The starting design is a 78-residue helical minibinder that lays its second and third helices against tRNA 2-thiouridine synthesizing protein C from Aquificota.

Target sequence: MKVVFILKGDPFSWKAHEAFRIAIAVGMNHELTFVLIRDGVYTLTRWSPEELGVETFEKFYDVLEHVNIELVVEDASIQERGLKEADFVCQVKVKSAEEISELINSAEVVYVW

Starting binder sequence: SYLERRLKYILRVLKKQARKTKNIDHKKIIKLLISNTEKLVKYVQSPEFDPKDPEQYKLADTIIDFLFYAKDFLVRNN

Co-folded model of the target and the binder:
């Protein structure tokens, strides 16, 4: 199955942690594309979670190679925020709003966090 | 086994929640999680899984923790 998760909110909120944990659980046997837009693009940046009191995403990164998850950031969102691919702690794909719309249209399940 | 008992508990809760939830998107996610949990039960029961291998055990335990959290979220957010 093809699943799309969209994270558009505060990257250091409880929602970001919920979204990633559920994505791992789904991505075990289904193709999951995790799309980060707007402020959600900060979720996987090199920001220090210790400054914000949020648990690290380190254990999520360890599991990513064992699950079927693709990480996507919207080009406009990273451009508006001055982010580059090198600012991310893991490999991400940069896609346009049109490409993301196509991912959403082709998915069997779409969930916005 | 401990892992199997945890997985069977998660599966029981997910199946109950699939009948209760009125959120169509949550129901779709629950069905995916039921499928994944059932496959993991079979894996930990199989000879392919060696529970005495620390790396295999840690990976399975970590995935079960993610399934447990996902189950809690879906129950909480009915």
């Amino acid at each position: 199955m093809k699943v799309v998760f969209i994270l558009k909110g505060d990257p250091f909120s409880w929602k970001a942690h919920e979204a990633f944990r559920i994505a791992i659980a789904v991505g075990m046997n289904h193709e999951l594309t995790f799309v980060l837009i707007r402020d959600g693009v900060y979720t996987l940046t090199r920001w220090s979670p210790e400054e914000l009191g949020v648990e690290t995403f380190e254990k999520f990164y360890d599991v990513l190679e064992h699950v079927n998850i693709e990480l996507v950031v919207e080009d406009a969102s990273i451009q508006e925020r001055g982010l580059k691919e090198a600012d991310f702690v893991c490999q991400v794909k940069v896609k346009s709003a049109e490409e993301i719309s196509e991912l959403i249209n082709s998915a069997e399940v779409v969930y916005v966090w | 086994s401990y892992l199997e008992r945890r997985l069977k508990y998660i599966l029981r809760v997910l199946k109950k929640q699939a009948r209760k939830t009125k959120n169509i998107d949550h129901k779709k996610i629950i069905k995916l999680l039921i499928s994944n949990t059932e496959k993991l039960v079979k894996y930990v029961q199989s000879p392919e899984f060696d529970p005495k291998d620390p790396e295999q055990y840690k990976l399975a335990d970590t995935i079960i923790d993610f399934l447990f959290y996902a189950k809690d979220f879906l129950v909480r957010n009915n």

All structures and binding effects here are computed with a model, and none is measured.

On the binder's second helix, D25, H26, K28 and I29 lie along the target strand carrying V109 and Y111. Binder L32 meets target M1 and H30, L33 rests on target A25 and V26, and N36 hydrogen bonds to the end of that same target helix. The binder's third helix covers target M28 with I63 and L67, then runs F66, Y69 and F73 along the target's helical face, where binder R76 forms a salt bridge with target E18. Each step changes the best design so far, which I call the template.

## Step 1: L32Y and F66Y

With L32Y and F66Y, the binder may well bind the target more avidly, according to the prediction. Y32 trades the leucine's contact with target M1 for V3 and V109, keeps H30, and hydrogen bonds to target E108. Y66 retains the phenylalanine's target neighbors, R21, I24 and V63, and adds F60. Binder K28 also gains a hydrogen bond to the target E108 backbone, while A70 loses target I22. Either tyrosine could account for the gain, and both go into the template.

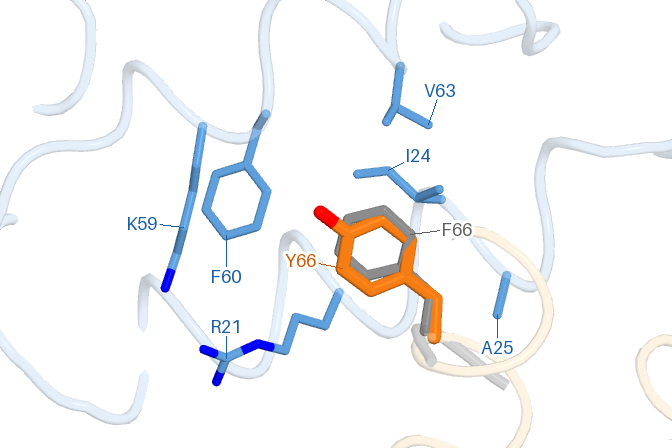
F66Y is shown with the old side chain in gray, the new one in orange, and target residues including R21, I24, F60 and V63 in blue. Dashes in these pictures mark polar contacts in a single prediction; the text goes by what most predictions agree on, which may be fewer bonds.

## Step 2: Y32V and L33I

The modelled interface after Y32V and L33I is plausibly less stable. Valine touches target M1, V26 and H30 but gives up V3, V109 and the hydrogen bond to E108. Isoleucine keeps the leucine's contacts with target A25 and V26. Lost reach may matter, as may putting two beta-branched residues side by side in a helix, but the changes cannot be separated. The template stays.

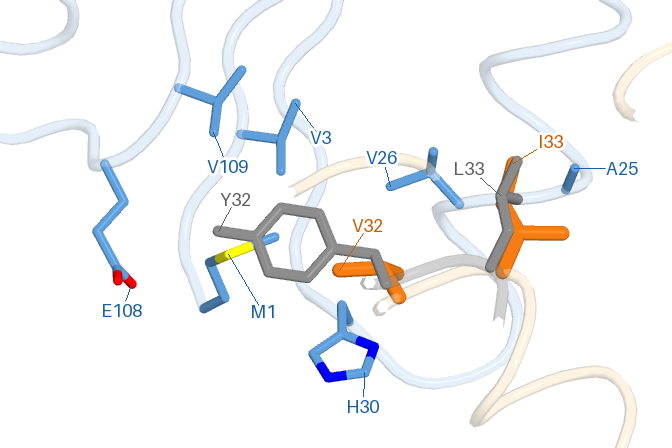
Y32V and L33I are shown with target M1, V3, A25, V26, H30, E108 and V109.

## Step 3: L74F

With L74F introduced, the predicted affinity for the target rises sharply. The leucine, on the third helix, has no consistent target contact, whereas phenylalanine reaches target I22. Elsewhere, binder I29 picks up target V109, and K28 loses its bond to the target E108 backbone. The larger ring probably extends the hydrophobic cover that binder F73 already gives this part of the target. F74 is carried forward.

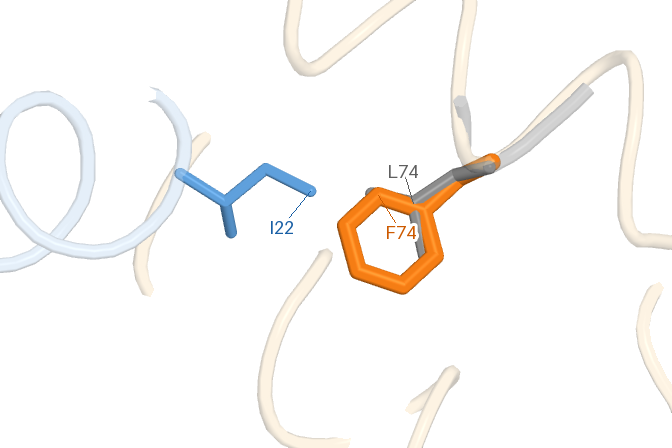
L74F is shown beside target I22.

## Step 4: L33N

The complex bearing L33N is predicted to be far looser than with the template. L33 sits against target A25 and V26, and the variant cannot be placed reliably, so its contacts are unknown. My inference is that an amide is costly to bury against these nonpolar side chains. L33 stays.

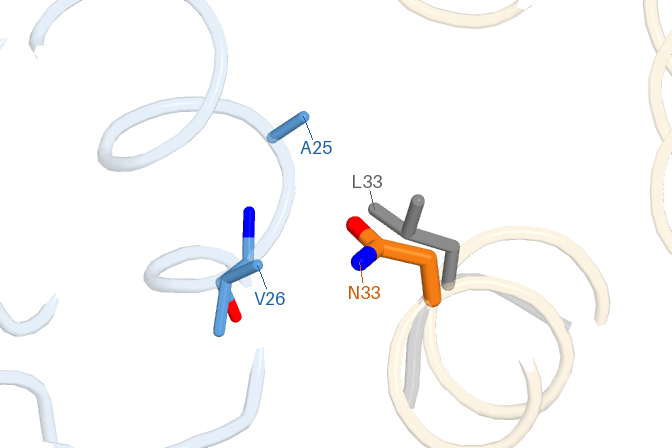
L33N is laid onto the earlier design's pose, next to target A25 and V26.

## Step 5: N36I and L59Q

Next come N36I and L59Q, and the result is expected to be a much looser binder. In the template, N36 hydrogen bonds to the backbone of target A25 and V26 and to target N29 and H30, while L59 leans on target H66. The variant has no dependable placement. An isoleucine side chain cannot make those hydrogen bonds, so I suspect N36I, though L59Q may contribute. Neither is kept.

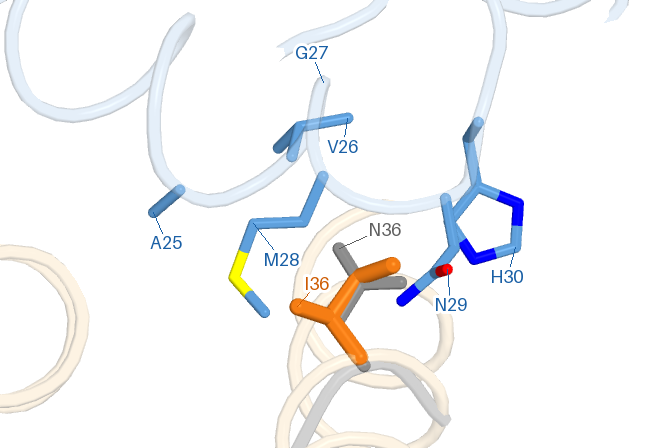
N36I is overlaid on the earlier design's pose, with the target stretch from A25 to H30.

## Step 6: I63F

With I63F, the prediction is that the binder may well hold the target more avidly. Isoleucine at this third-helix position contacts only target M28, while phenylalanine keeps that contact and extends to target V67. The ring seems to bridge two hydrophobic side chains that the shorter residue cannot span. F63 joins the template.

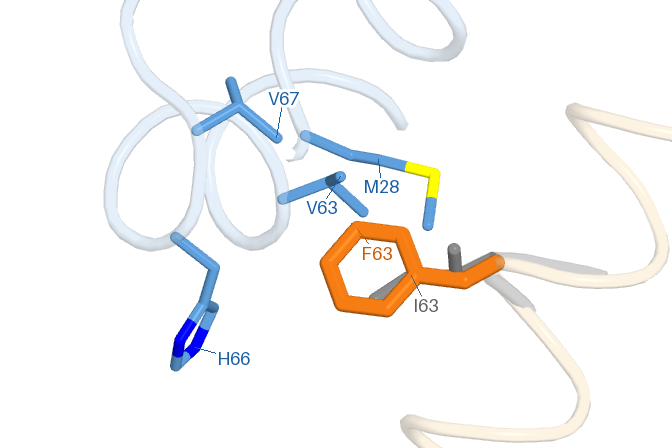
I63F is shown among target M28, V63, H66 and V67.

## Step 7: L33F

After L33F, the computed interface is much less stable. Phenylalanine still meets target A25 and V26 and even adds I22, so the contacts alone do not explain the loss. The ring may be too bulky for the helices to settle together. Taken with L33N, this suggests that the site needs both the size and the hydrophobicity of leucine, which the template keeps.

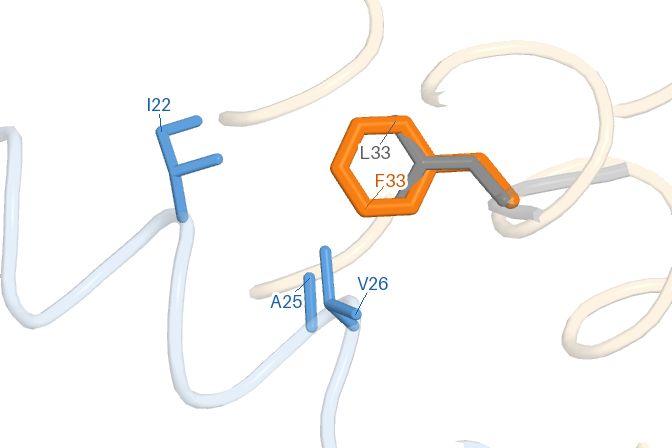
L33F is shown against target I22, A25 and V26.

## Step 8: D25E and A70M

With D25E and A70M introduced, predicted affinity falls steeply. In the template, D25 only grazes target V109 and V110, and A70 just brushes target I22 and A25. The variant's position on the target is uncertain. Alanine may fit where there is no room for methionine, but the effect of D25E is not separated from it. Both changes are dropped.

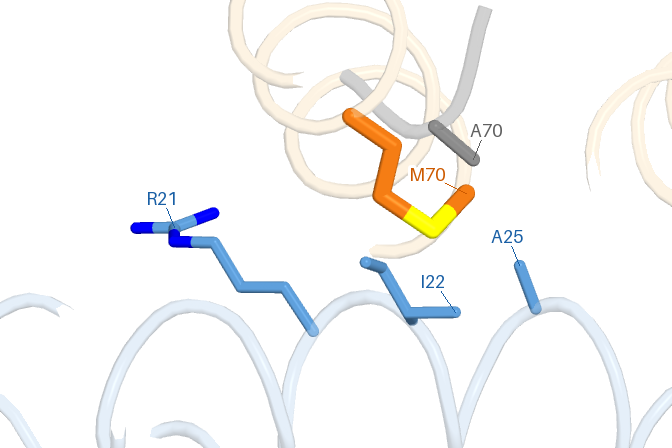
A70M is superimposed on the earlier design's pose, near target R21, I22 and A25.

## Step 9: Y32L and Y69E

The modelled complex bearing Y32L and Y69E is likely about as tight as with the template. Leucine keeps only target M1 and H30 from the tyrosine's broad footprint. E69 loses the hydrogen bond to target E18 and the packing against E18 and I22, remaining beside target R21. Those lost contacts appear dispensable, unless something offsets them, such as attraction between glutamate and arginine. The template is unchanged.

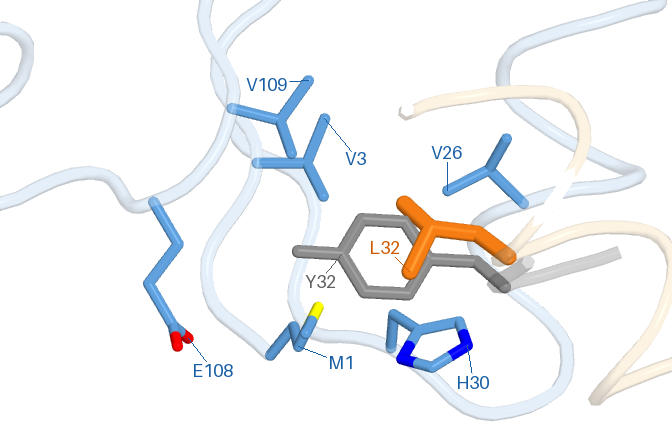
Y32L is shown with target M1, V3, V26, H30, E108 and V109.

## Step 10: K39N

Here the change is K39N, and the binder is predicted to be about as tight as the template. Lysine, on the second helix, lies against target N29, which the shorter asparagine hardly reaches. Binder Y32 also loses target V109. The lysine contact seems peripheral and worth little, but with no gain from replacing it, K39 remains.

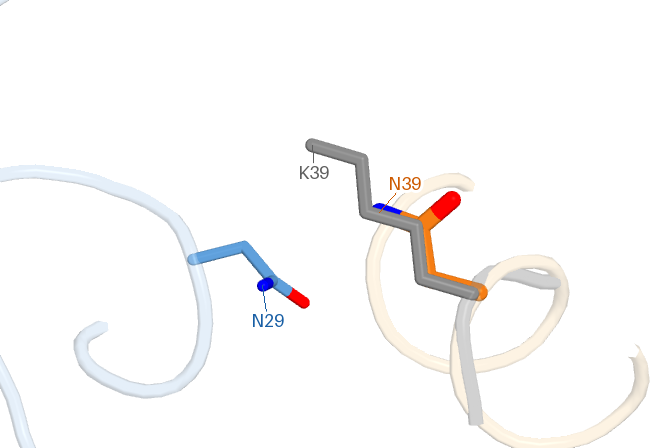
K39N is shown beside target N29.

## Step 11: I29G

With I29G, the binder is expected to bind less avidly. Isoleucine covers target V109 and Y111, whereas glycine offers only a backbone hydrogen bond to Y111. Binder D25 gains contacts with that strand, but H26 loses its hold on target Y111 and F74 leaves target I22. Removing the side chain probably costs hydrophobic burial, and glycine may also loosen the helix. I29 is retained.

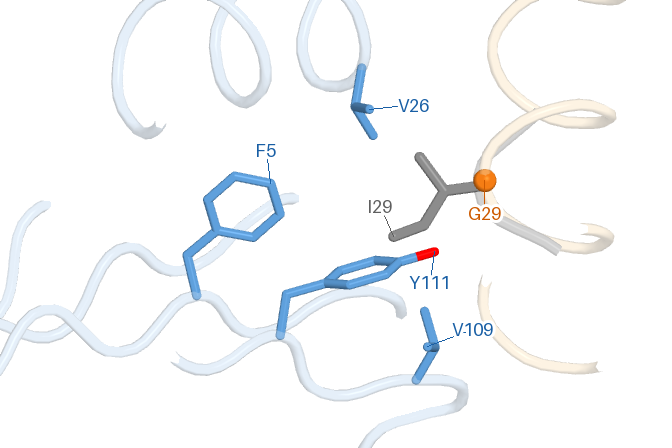
I29G is shown with target F5, V26, V109 and Y111.

## Step 12: F63Y

The predicted interface after F63Y is plausibly as stable as before. Tyrosine stays on target M28 but loses V67, while binder N36 and L59 lose their contacts with target M28 and H66, respectively. An aromatic ring here seems sufficient, so touching target V67 may not be the whole reason for the gain in step 6. The template keeps F63.

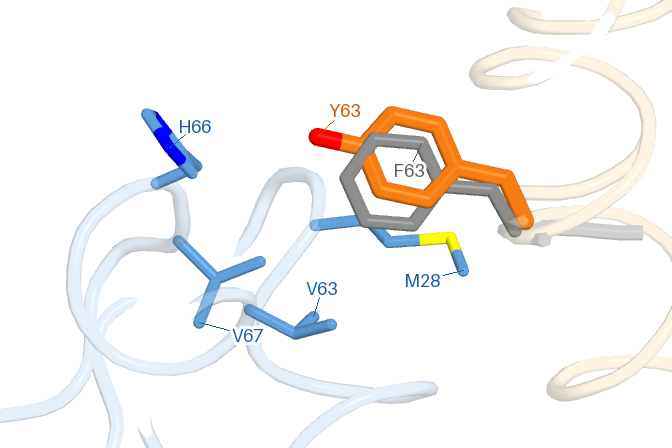
F63Y is shown among target M28, V63, H66 and V67.

## Step 13: Y32L

With Y32L introduced alone, the computed affinity holds about steady. Leucine retains target M1 and H30 while giving up V3, V26, V109 and the hydrogen bonds to H30 and E108. The tyrosine's extra contacts apparently add little. That points toward F66Y as the useful change in step 1, though the template has since changed and F66Y is not tested alone. Y32 stays.

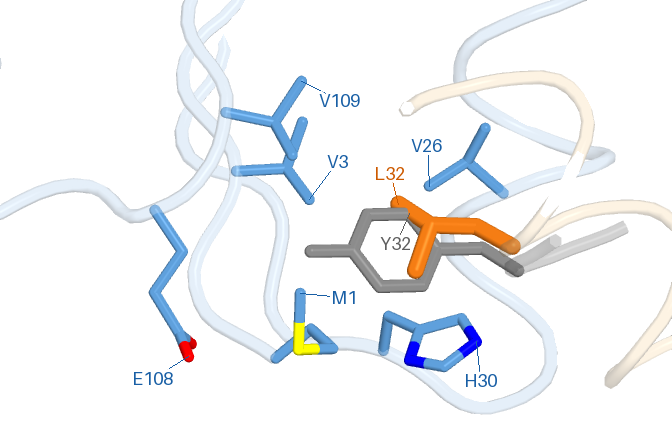
Y32L is shown near target M1, V3, V26, H30, E108 and V109.

## Step 14: Y32N

The complex bearing Y32N is predicted to be looser than with the template. Asparagine touches target M1, V26 and H30 and hydrogen bonds to H30, but loses V3, V109 and E108. Binder Y69 also slips off target I22. Since leucine does without the same partners at position 32, the likelier cause is that a small polar residue buries too little nonpolar surface. The change is not kept.

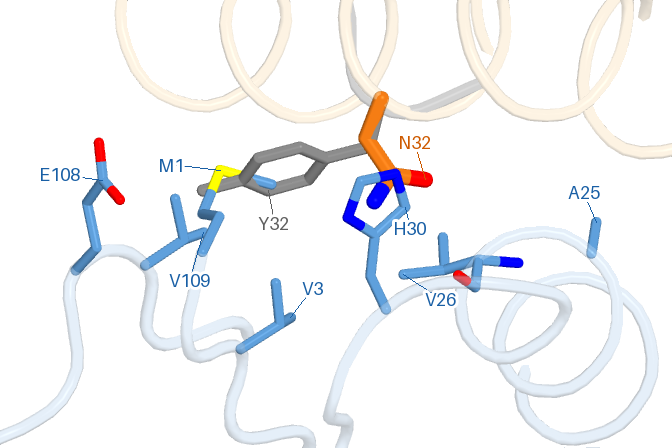
Y32N is shown with target residues including M1, V26, H30 and E108.

## Step 15: L67V and Y69W

This time the changes are L67V and Y69W, and the binder is modelled as roughly as tight as the template. Valine preserves the leucine's contact with target M28. Tryptophan rests on target R21 but loses E18 and I22, much as glutamate does in step 9. Both binder positions look fairly tolerant, although opposing effects could cancel. Neither change is adopted.

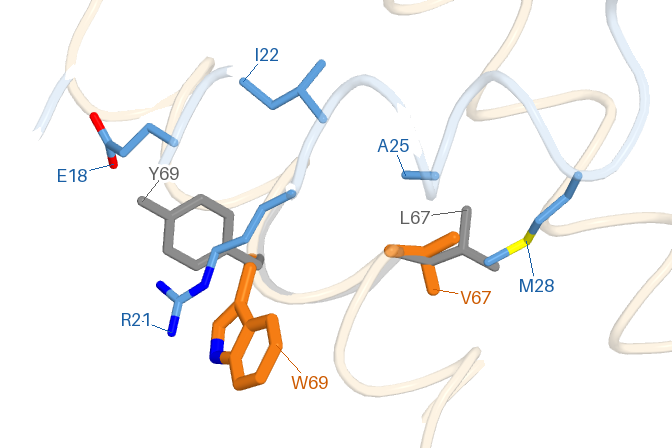
Y69W and L67V are shown with target E18, R21, I22, A25 and M28.

## Step 16: Y32R and F63N

With Y32R and F63N, the prediction suggests the binder may well bind far less avidly. No trustworthy arrangement of the complex emerges. In the template, Y32 covers the patch around target M1, V3 and V26, and F63 covers target M28 and V67. Charged or polar replacements probably weaken hydrophobic packing on both helices at once, in unknown shares. The template stands.

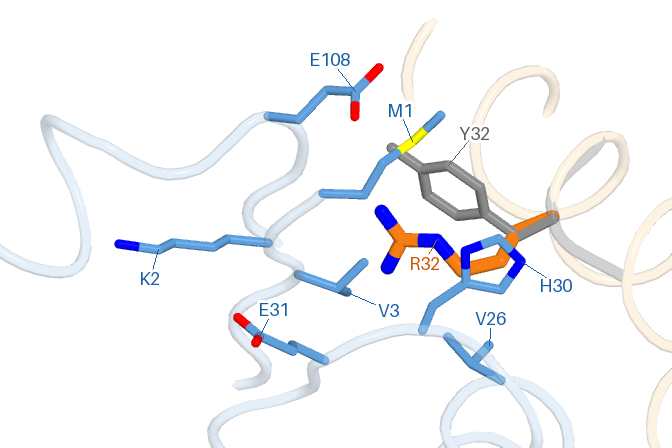
Y32R is laid onto the earlier design's pose, with target residues including M1, V3, H30, E31 and E108.

## Step 17: F63R

The computed interface after F63R is plausibly less stable. Arginine keeps target M28 but not V67. Binder N36 loses target M28 and its hydrogen bond to target N29, and L59 loses target H66. Tyrosine sheds most of the same contacts without penalty, so I would look to the charge on a nonpolar patch, the missing ring or the disturbed hydrogen bond. F63 remains.

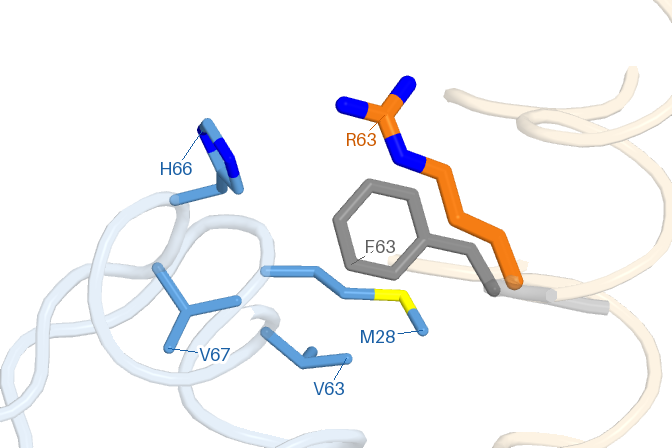
F63R is shown among target M28, V63, H66 and V67.

## Step 18: Y32L and P47G

With Y32L and P47G introduced, predicted affinity is essentially unchanged. Leucine again settles on target M1 and H30, this time keeping the backbone hydrogen bond to H30. Binder position 47 is in a loop and makes no lasting target contact as either proline or glycine. The result agrees with Y32L alone, and neither change is carried forward.

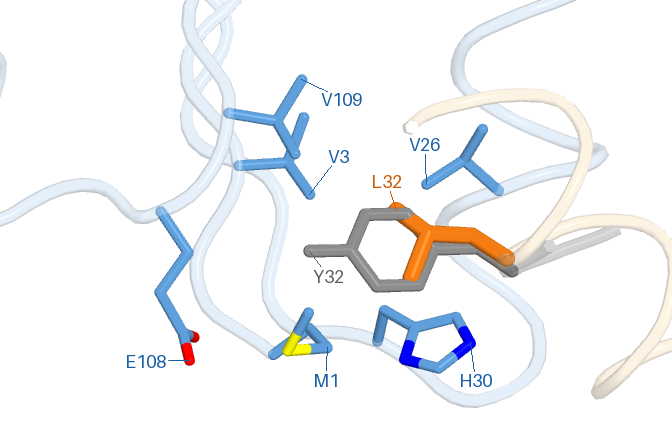
Y32L is shown alongside target M1, V3, V26, H30, E108 and V109.

## The final design and the target's preferences

The best design of the series carries L32Y, I63F, F66Y and L74F. It is predicted to bind far better than the start, and its interface is modelled with confidence.

Final binder sequence: SYLERRLKYILRVLKKQARKTKNIDHKKIIKYLISNTEKLVKYVQSPEFDPKDPEQYKLADTFIDYLFYAKDFFVRNN

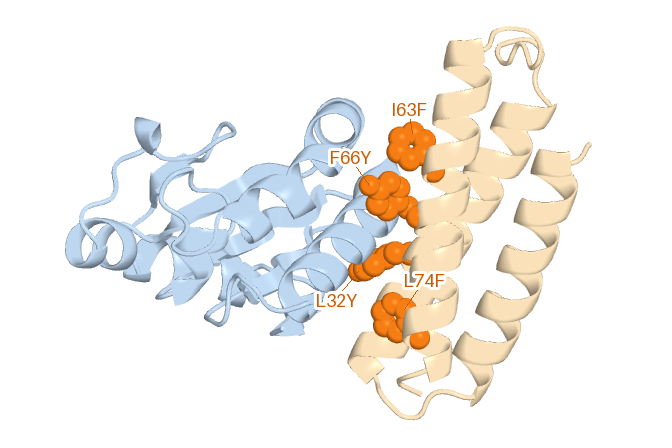
The whole final complex is shown with the target in pale blue, the binder in pale orange, and the side chains that differ from the start as orange spheres.

The predictions favor aromatic side chains along the binder's third helix. The clearest cases are phenylalanine at 74, against target I22, and phenylalanine or tyrosine at 63, against target M28. Tyrosine at 66, reaching target F60, probably helps too.

On the second helix, they favor a hydrophobic side chain at 29 for target V109 and Y111, tyrosine or leucine at 32 for target M1 and H30, and leucine at 33 for target A25 and V26. Binder N36, with its hydrogen bonds to the target backbone, and the small A70 both look worth preserving, though that evidence comes from paired changes. Binder positions 39, 47, 67 and 69 appear to tolerate the replacements tried.

The changes to avoid in the binder, by these predictions, are glycine at 29, a small polar residue at 32, arginine at 63, and above all a polar or bulky aromatic side chain at 33.